# Designing a minibinder against ribonuclease VapC

A binder for this site on the bacterial ribonuclease VapC must bury nonpolar surface, including a phenylalanine in a loop, while accommodating the arginines, aspartates and glutamates around it. Excluding water rewards hydrophobic contact but penalizes any charge left without a partner.

Target sequence: MARAVSSPLSRQALFVDTAGWMAMADAADPAHQASRRERDLCLEGGGNLVSTDYVIDETLTLIRVRLGLRAAAEWWAQIDASFRIRWERIDASRAEKARTRFFEWTDKDFSFTDCTSFVVMQELGLAKALTTDRHFSQAGFETVPRVPDRRRQYSLGE

Starting binder, 92 residues: MKLKDLSFEELIEKYEKFLRDLTKYSKKEYKVMKKVIKKELSREEFLEFLEFRLNIPKILENYDESSEEKFNKAKEINDKLKKAIIKELENE

Predicted complex (target, then binder):
Amino acid sequence: MARAVSSPLSRQALFVDTAGWMAMADAADPAHQASRRERDLCLEGGGNLVSTDYVIDETLTLIRVRLGLRAAAEWWAQIDASFRIRWERIDASRAEKARTRFFEWTDKDFSFTDCTSFVVMQELGLAKALTTDRHFSQAGFETVPRVPDRRRQYSLGE
Amino acid sequence: MKLKDLSFEELIEKYEKFLRDLTKYSKKEYKVMKKVIKKELSREEFLEFLEFRLNIPKILENYDESSEEKFNKAKEINDKLKKAIIKELENE
């Protein structure tokens, strides 16, 4: 396993998973304002948001289901145009590593998408994720925003 | 007011406001974005791009042969602009 390399950019970067994107997109989400604040702190500090094609595809589908086609189209256009969001592709190598981890974590309820995110975070030396999902902290990553237990209602692991 | 009635500067401002909901851009980043857009595109090219990007749901409701070409063109422009903006920010 390749050792993560720490850098000034990786310390400022913030991984965003599906729950994090949903919290920022949906004004009815209890973590809406807190999640947008954490995004703003990262960007104002000169950092970038990081996500994967698997997470973005999952989020696009979820936004359409919960908020409708117009919201999904607008979200996609914003994501696609942004130069402050780094898109990490899940290529064959990353998928294989994720598959290995997926089967090795017999005591966790991580989705395959979660595992691909963990692979990317490890490869890039990212320690922090914007998410309301407990899976990222269970995998050993720091999560933001910090909110009361009510945020568990948006966990995809339910 | 219709997008076609806006100046190049006003079109760029409208685009920035559209993007702002998801990502906050600094004053410096907006200056770079404006510079790059004006360098890479004519007003008419940018107008066509914007009418597509801001109206995707309506375009999908009335999808026809020309819609596919517009999707492809908009993708090329988007990728070109992003690459150029990132490069320009790295030089500063």
């Amino acid at each position: 396993m390749a050792r993560a390399v720490s850098s000034p950019l990786s310390r400022q970067a913030l991984f965003v998973d599906t729950a994090g994107w949903m919290a920022m997109a949906d004004a009815a989400d209890p973590a809406h304002q807190a999640s947008r604040r954490e995004r703003d702190l990262c960007l104002e500090g000169g950092g970038n948001l990081v996500s994967t094609d698997y997470v973005i595809d999952e989020t696009l589908t979820l936004i359409r289901v919960r908020l409708g086609l117009r919201a999904a189209a607008e979200w996609w256009a914003q994501i696609d145009a942004s130069f402050r969001i780094r898109w990490e592709r899940i290529d064959a190598s990353r998928a294989e590593k994720a598959r290995t981890r997926f089967f090795e974590w017999t005591d966790k309820d991580f989705s395959f998408t979660d595992c691909t995110s963990f692979v990317v975070m490890q490869e890039l030396g990212l320690a922090k994720a914007l998410t309301t999902d407990r899976h990222f902290s269970q995998a050993g990553f720091e999560t933001v925003p910090r909110v009361p237990d009510r945020r568990r209602q948006y966990s995809l692991g339910e | 007011m219709k997008l076609k009635d806006l100046s190049f500067e006003e079109l760029i401002e409208k685009y920035e406001k559209f993007l702002r909901d998801l990502t906050k851009y600094s004053k410096k980043e907006y200056k770079v974005m404006k510079k790059v857009i004006k360098k890479e595109l004519s007003r008419e090219e940018f107008l066509e791009f914007l009418e597509f990007r801001l109206n995707i749901p309506k375009i999908l409701e009335n999808y026809d042969e020309s819609s596919e070409e517009k999707f492809n063109k908009a993708k090329e422009i988007n990728d070109k602009l992003k690459k150029a903006i990132i490069k320009e920010l790295e030089n500063e």

All structures and changes in binding here are computed, and none is measured. Each round edits the binder and compares the variant with the current lead, initially the starting design.

## Where helices 3 and 4 meet the target

Round 1 changes Pro57 to Asp, and predicted affinity is about the same, so the edit is not kept. The helix 3 proline rests against target Arg70 and Ala73. Aspartate forms a salt bridge with Arg70 and trades Ala73 for target Leu69. The cost of desolvating the new charge may cancel its benefit.

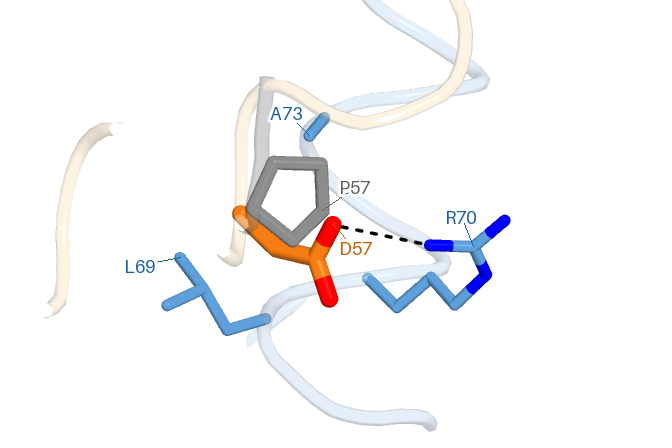
Pro57 to Asp near Leu69, Arg70 and Ala73, with the old side chain gray, the new one orange and target residues blue. The close-ups each come from a single predicted structure, whose polar contacts are dashed; the discussion ignores those that don't recur across predictions.

Round 2, Asn78 to Asp, underperforms in silico and is dropped. This helix 4 asparagine hydrogen-bonds to the side chain and backbone of target Asp80. The variant cannot be placed reliably, plausibly because a hydrogen-bond donor has become a carboxylate facing another carboxylate.

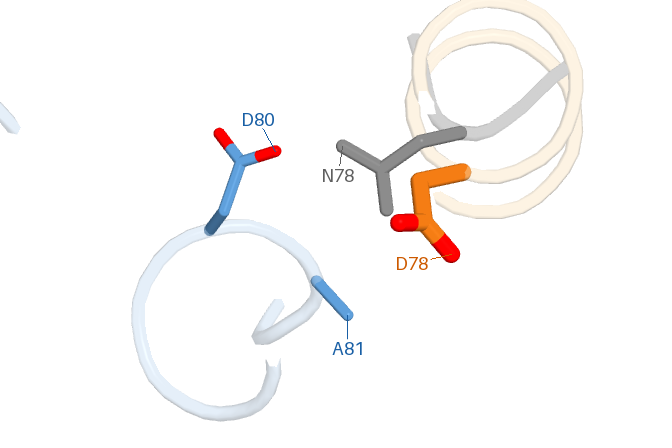
Asn78 to Asp beside target Asp80 and Ala81.

## Helix 1 and its neighbors

Round 3 combines Leu19 to Gly, Leu22 to Ile, Tyr25 to Ser and Glu29 to Arg. Predicted affinity is far lower, and the set is discarded. No dependable complex emerges, but the chemistry suggests causes: glycine and serine remove packing against target Ala81 and Phe83, and arginine puts a like charge beside target Arg84, formerly Glu29's partner.

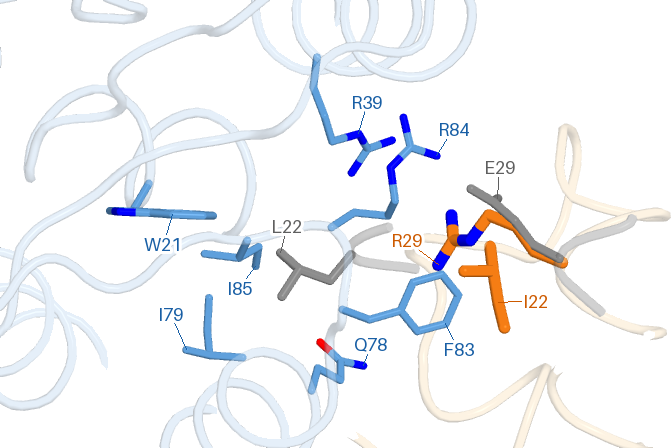
Leu22 to Ile and Glu29 to Arg, overlaid on the earlier pose, near target Gln78, Ile79, Phe83 and Arg84.

Round 4 pairs Leu22 to Ile with Lys28 to Ile, outperforms in silico and becomes the current lead. Near the end of helix 1, Ile22 keeps leucine's packing on target Gln78 and Ile79 and its backbone hydrogen bond to target Arg39, but loses target Trp21. Neither residue at binder position 28 makes steady contact. This round alone cannot divide the credit.

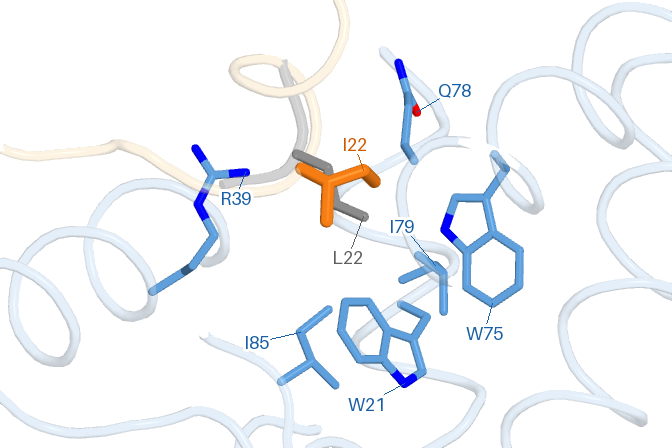
Leu22 to Ile among target Trp21, Arg39, Gln78 and Ile79.

With Ile22 to Asp and Arg53 to Met, round 5 has far lower predicted affinity and is set aside. Its binding geometry is uncertain. Aspartate probably suits the nonpolar surface of target Ile79 poorly, and methionine cannot reproduce Arg53's salt bridge to target Asp80.

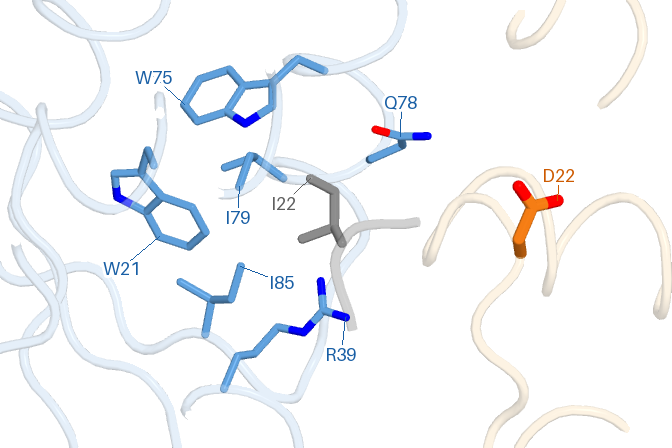
Ile22 to Asp, overlaid on the earlier pose, near target Trp75, Gln78 and Ile79.

Round 6 makes Leu19 to Ala, Asp21 to Leu, Asn78 to Met and Lys82 to Arg. It underperforms in silico by a wide margin and is dropped. Without a trustworthy structure, we can only note that leucine cannot pair with target Arg36 as Asp21 does, and methionine lacks Asn78's donor for target Asp80.

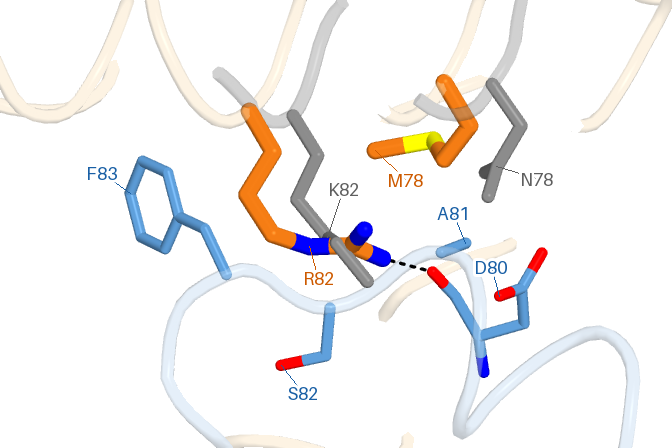
Lys82 to Arg and Asn78 to Met beside target Asp80, Ala81, Ser82 and Phe83.

Round 7 reverts Ile22 to Leu. Predicted affinity is lower, so isoleucine stays. Leucine actually adds packing on target Trp75 and a backbone hydrogen bond to target Gln78, so the contacts do not explain the result. Because Ile28 remains, this comparison does isolate a preference for isoleucine, whose branching nearer the backbone may fit better.

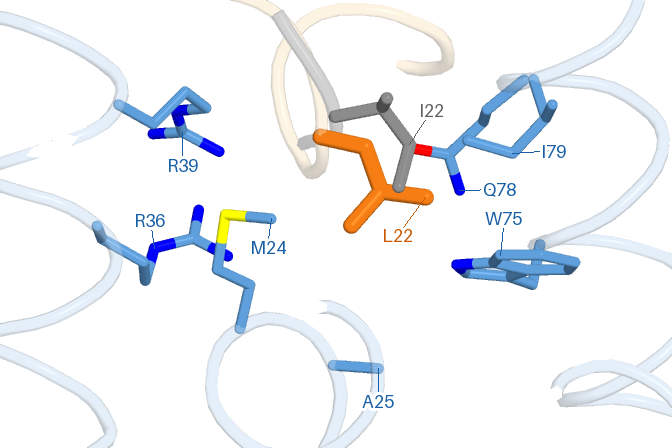
Ile22 to Leu near target Arg39, Trp75, Gln78 and Ile79.

## The loop after helix 1 and the surrounding helices

Round 8 brings Asp21 to Asn, Tyr25 to Ile, Arg53 to Pro and Pro57 to Ala. Predicted affinity is higher, and all four enter the current lead. Asn21 exchanges a salt bridge with target Arg36 for hydrogen bonds to Arg36 and target Gln78; an amide can both accept and donate. Ile25 keeps target Phe83 but releases Arg84, and Ala57 keeps target Arg70. Pro53 gives up the salt bridge to target Asp80 and only grazes Ala77, which binder Ile56 now packs against. The gain belongs to the set.

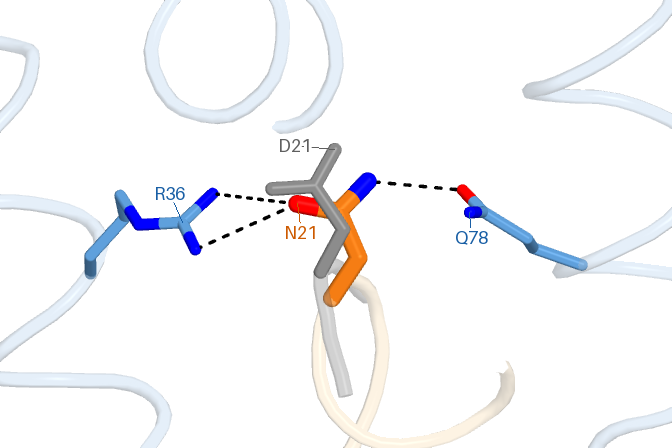
Asp21 to Asn beside target Arg36 and Gln78.

Round 9 tries Asn21 to Ser, Ile25 to Tyr, Lys27 to Glu and Ala57 to Val. The variant falls far behind in silico and is not kept. Its placement is unresolved. Serine may be too short to link target Arg36 and Gln78, though any of the edits could contribute.

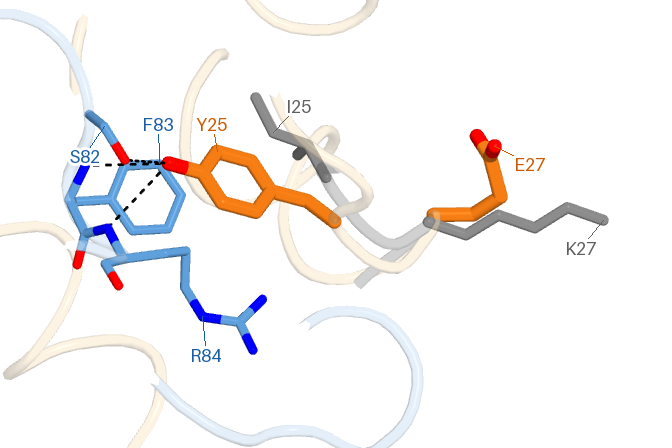
Ile25 to Tyr and Lys27 to Glu near target Ser82, Phe83 and Arg84.

In round 10, Phe18 to His, Thr23 to Val, Met33 to Pro and Ile56 to Met give far lower predicted affinity and are rejected. No clear binding mode remains. Histidine puts a more polar ring against target Ala77 and Gln78, while proline, lacking a backbone NH, may disrupt helix 2.

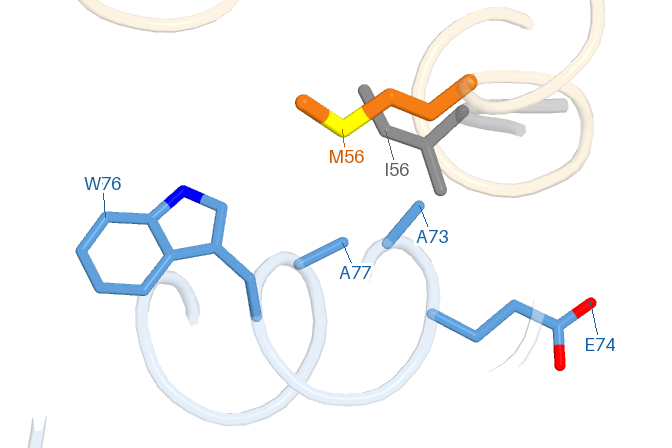
Ile56 to Met, overlaid on the earlier pose, near target Ala73, Glu74, Trp76 and Ala77.

Round 11, Tyr15 to Trp with Ile25 to Met, leaves predicted affinity essentially unchanged, and the current lead stands. Trp15 still touches target Ala81 and Met25 still covers target Phe83, suggesting that both are adequate substitutes. Binder Lys75 gains a salt bridge to target Asp80, while binder Lys24 loses packing on target Glu44.

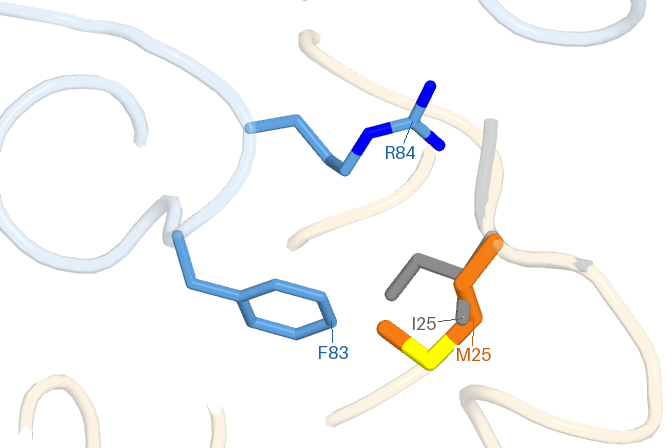
Ile25 to Met beside target Phe83 and Arg84.

Round 12 changes Lys75 to Val, underperforms in silico and is dropped. Neither helix 4 side chain touches the target consistently, so direct contacts offer no explanation. Lysine may help through looser attraction to target Asp80, or by favoring a helix more than valine does.

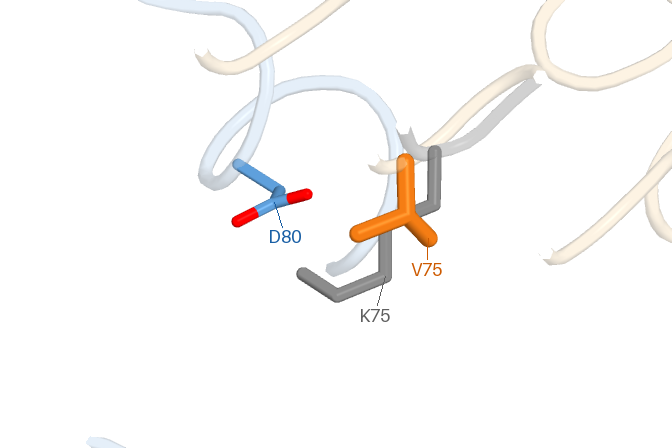
Lys75 to Val near target Asp80.

Round 13 applies Ile25 to Gln, Glu29 to Leu, Ala57 to Val and Leu60 to Ala. Predicted affinity is much lower, and none is retained. The complex is too uncertain to inspect, but glutamine brings polarity to target Phe83, and leucine cannot preserve Glu29's salt bridge to target Arg84.

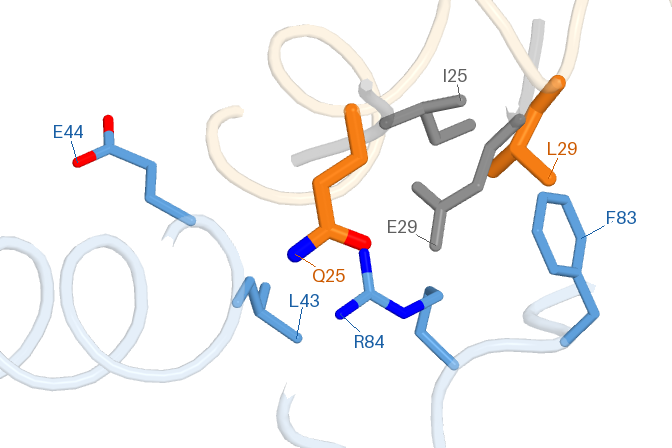
Glu29 to Leu and Ile25 to Gln, overlaid on the earlier pose, near target Phe83 and Arg84.

Round 14 makes Asn21 to Ile, Ile22 to Val, Ile25 to Arg and Ile85 to Ser. It underperforms heavily in silico and is abandoned, with no credible arrangement on the target. Likely costs are the loss of Asn21's amide and the replacement of nonpolar groups around target Phe83 with charged or polar ones.

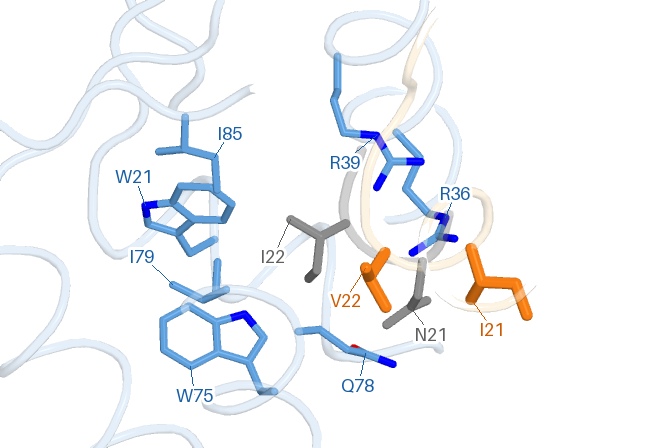
Ile22 to Val and Asn21 to Ile, overlaid on the earlier pose, near target Arg36, Arg39, Gln78 and Ile79.

## Around target Arg70 and Phe83

Round 15 changes Lys58 to Asp. Predicted affinity is higher, making this the current lead. The helix 3 lysine has no lasting contact, whereas aspartate forms a salt bridge with target Arg70. Unlike round 1, this edit also removes a positive charge near that arginine, which may explain the different outcome.

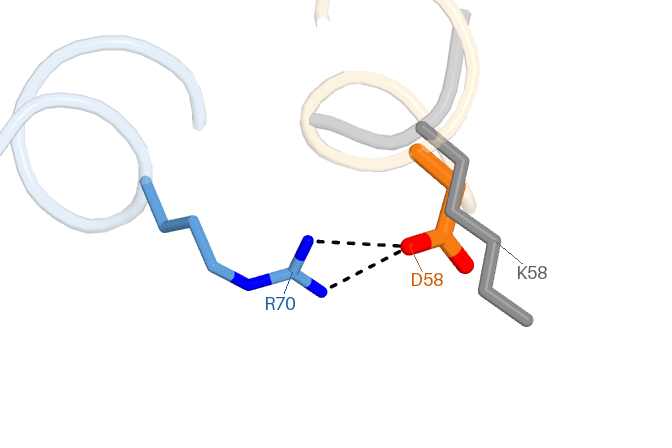
Lys58 to Asp beside target Arg70.

Round 16, Ile25 to Tyr alone, underperforms in silico, so isoleucine remains. Both residues pack on target Phe83. With tyrosine, binder Thr23 gains a hydrogen bond to target Ser82, but binder Lys24 loses packing on target Glu44 and a backbone hydrogen bond to target Arg84. The bulkier ring probably shifts the loop.

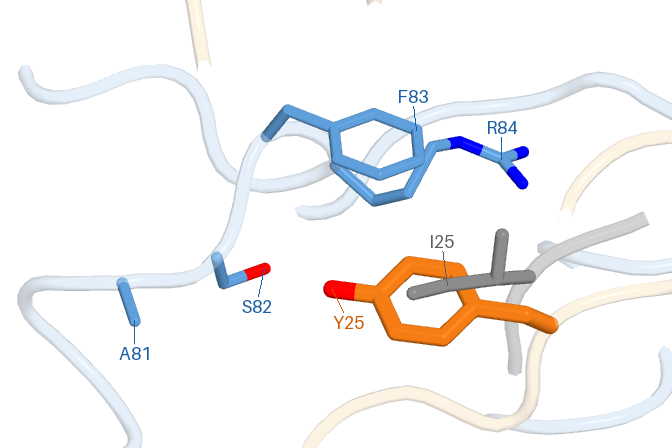
Ile25 to Tyr beside target Ala81, Ser82, Phe83 and Arg84.

Round 17 combines Phe18 to Tyr, Leu19 to Met, Glu61 to Asp and Leu89 to Glu. Predicted affinity is far lower, and the edits are discarded. Tyr18 and Met19 keep their predecessors' contacts and add others, and Asp61 still pairs with target Arg70, though without packing on it. Glu89 is the leading suspect: it scarcely reaches target Phe83, which leucine helps cover.

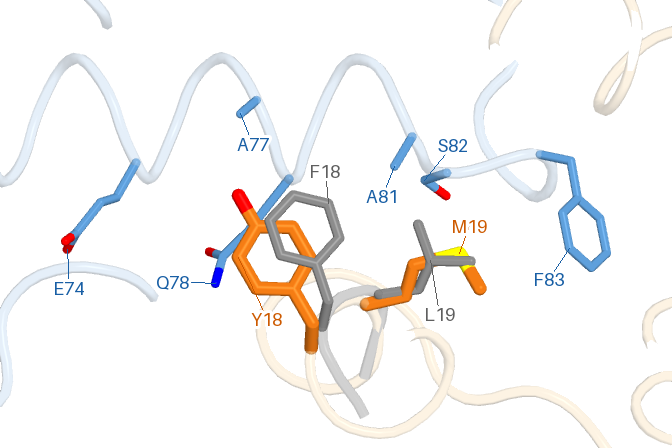
Phe18 to Tyr and Leu19 to Met near target Ala77, Gln78, Ala81 and Phe83.

Round 18, Ile22 to Asp with Asp58 to Tyr, greatly underperforms in silico and is not adopted. Asp22 loses target Ile79, and neighboring Asn21 loses its hydrogen bonds to target Arg36, Arg39 and Gln78. Tyr58 merely brushes target Arg70, with no salt bridge. Either edit could be costly.

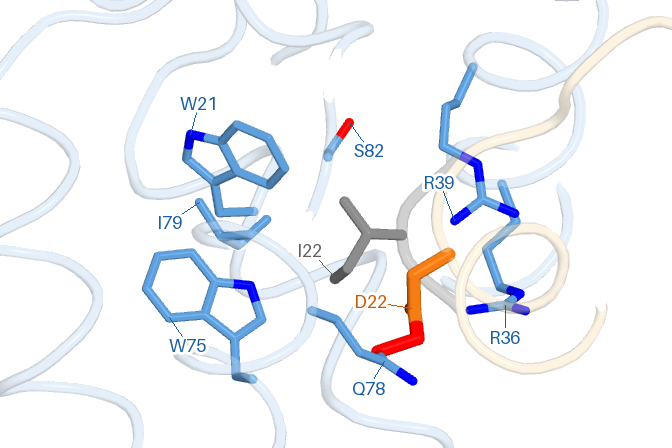
Ile22 to Asp near target Arg36, Arg39, Gln78 and Ile79.

## What this target wants from a binder

The best design is the round 15 variant, with far higher predicted affinity than the start and a confidently modelled interface. It carries Asp21 to Asn, Leu22 to Ile, Tyr25 to Ile, Lys28 to Ile, Arg53 to Pro, Pro57 to Ala and Lys58 to Asp.

Final sequence: MKLKDLSFEELIEKYEKFLRNITKISKIEYKVMKKVIKKELSREEFLEFLEFPLNIADILENYDESSEEKFNKAKEINDKLKKAIIKELENE

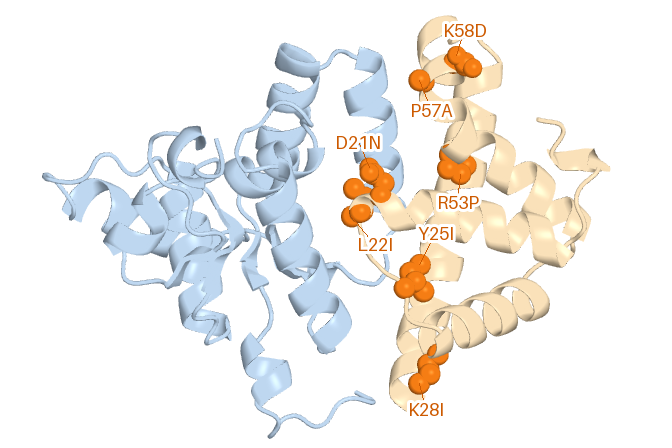
The final complex, with the target pale blue, the binder pale orange and side chains that differ from the start as orange spheres.

The predictions favor nonpolar packing bordered by matched polar groups. Binder position 22 prefers isoleucine against target Gln78 and Ile79, with binder Phe18, Leu19 and Ile56 covering the same target helix. Target Phe83 suits aliphatic neighbors: binder Ile85, Ile86 and Leu89, and isoleucine or perhaps methionine at position 25.

Among polar contacts, the predictions favor binder acids at 58 and 61 for target Arg70 and at 29 for target Arg84. Binder Asn78 donates to target Asp80, Asn21 links target Arg36 and Gln78, and Lys24 pairs with target Glu44. Binder Lys75 is worth keeping despite its lack of steady contact.

Single edits argue against aspartate at binder position 78, leucine at 22, tyrosine at 25 and valine at 75. Less directly, combined edits suggest avoiding charged or polar side chains against target Ile79 and Phe83.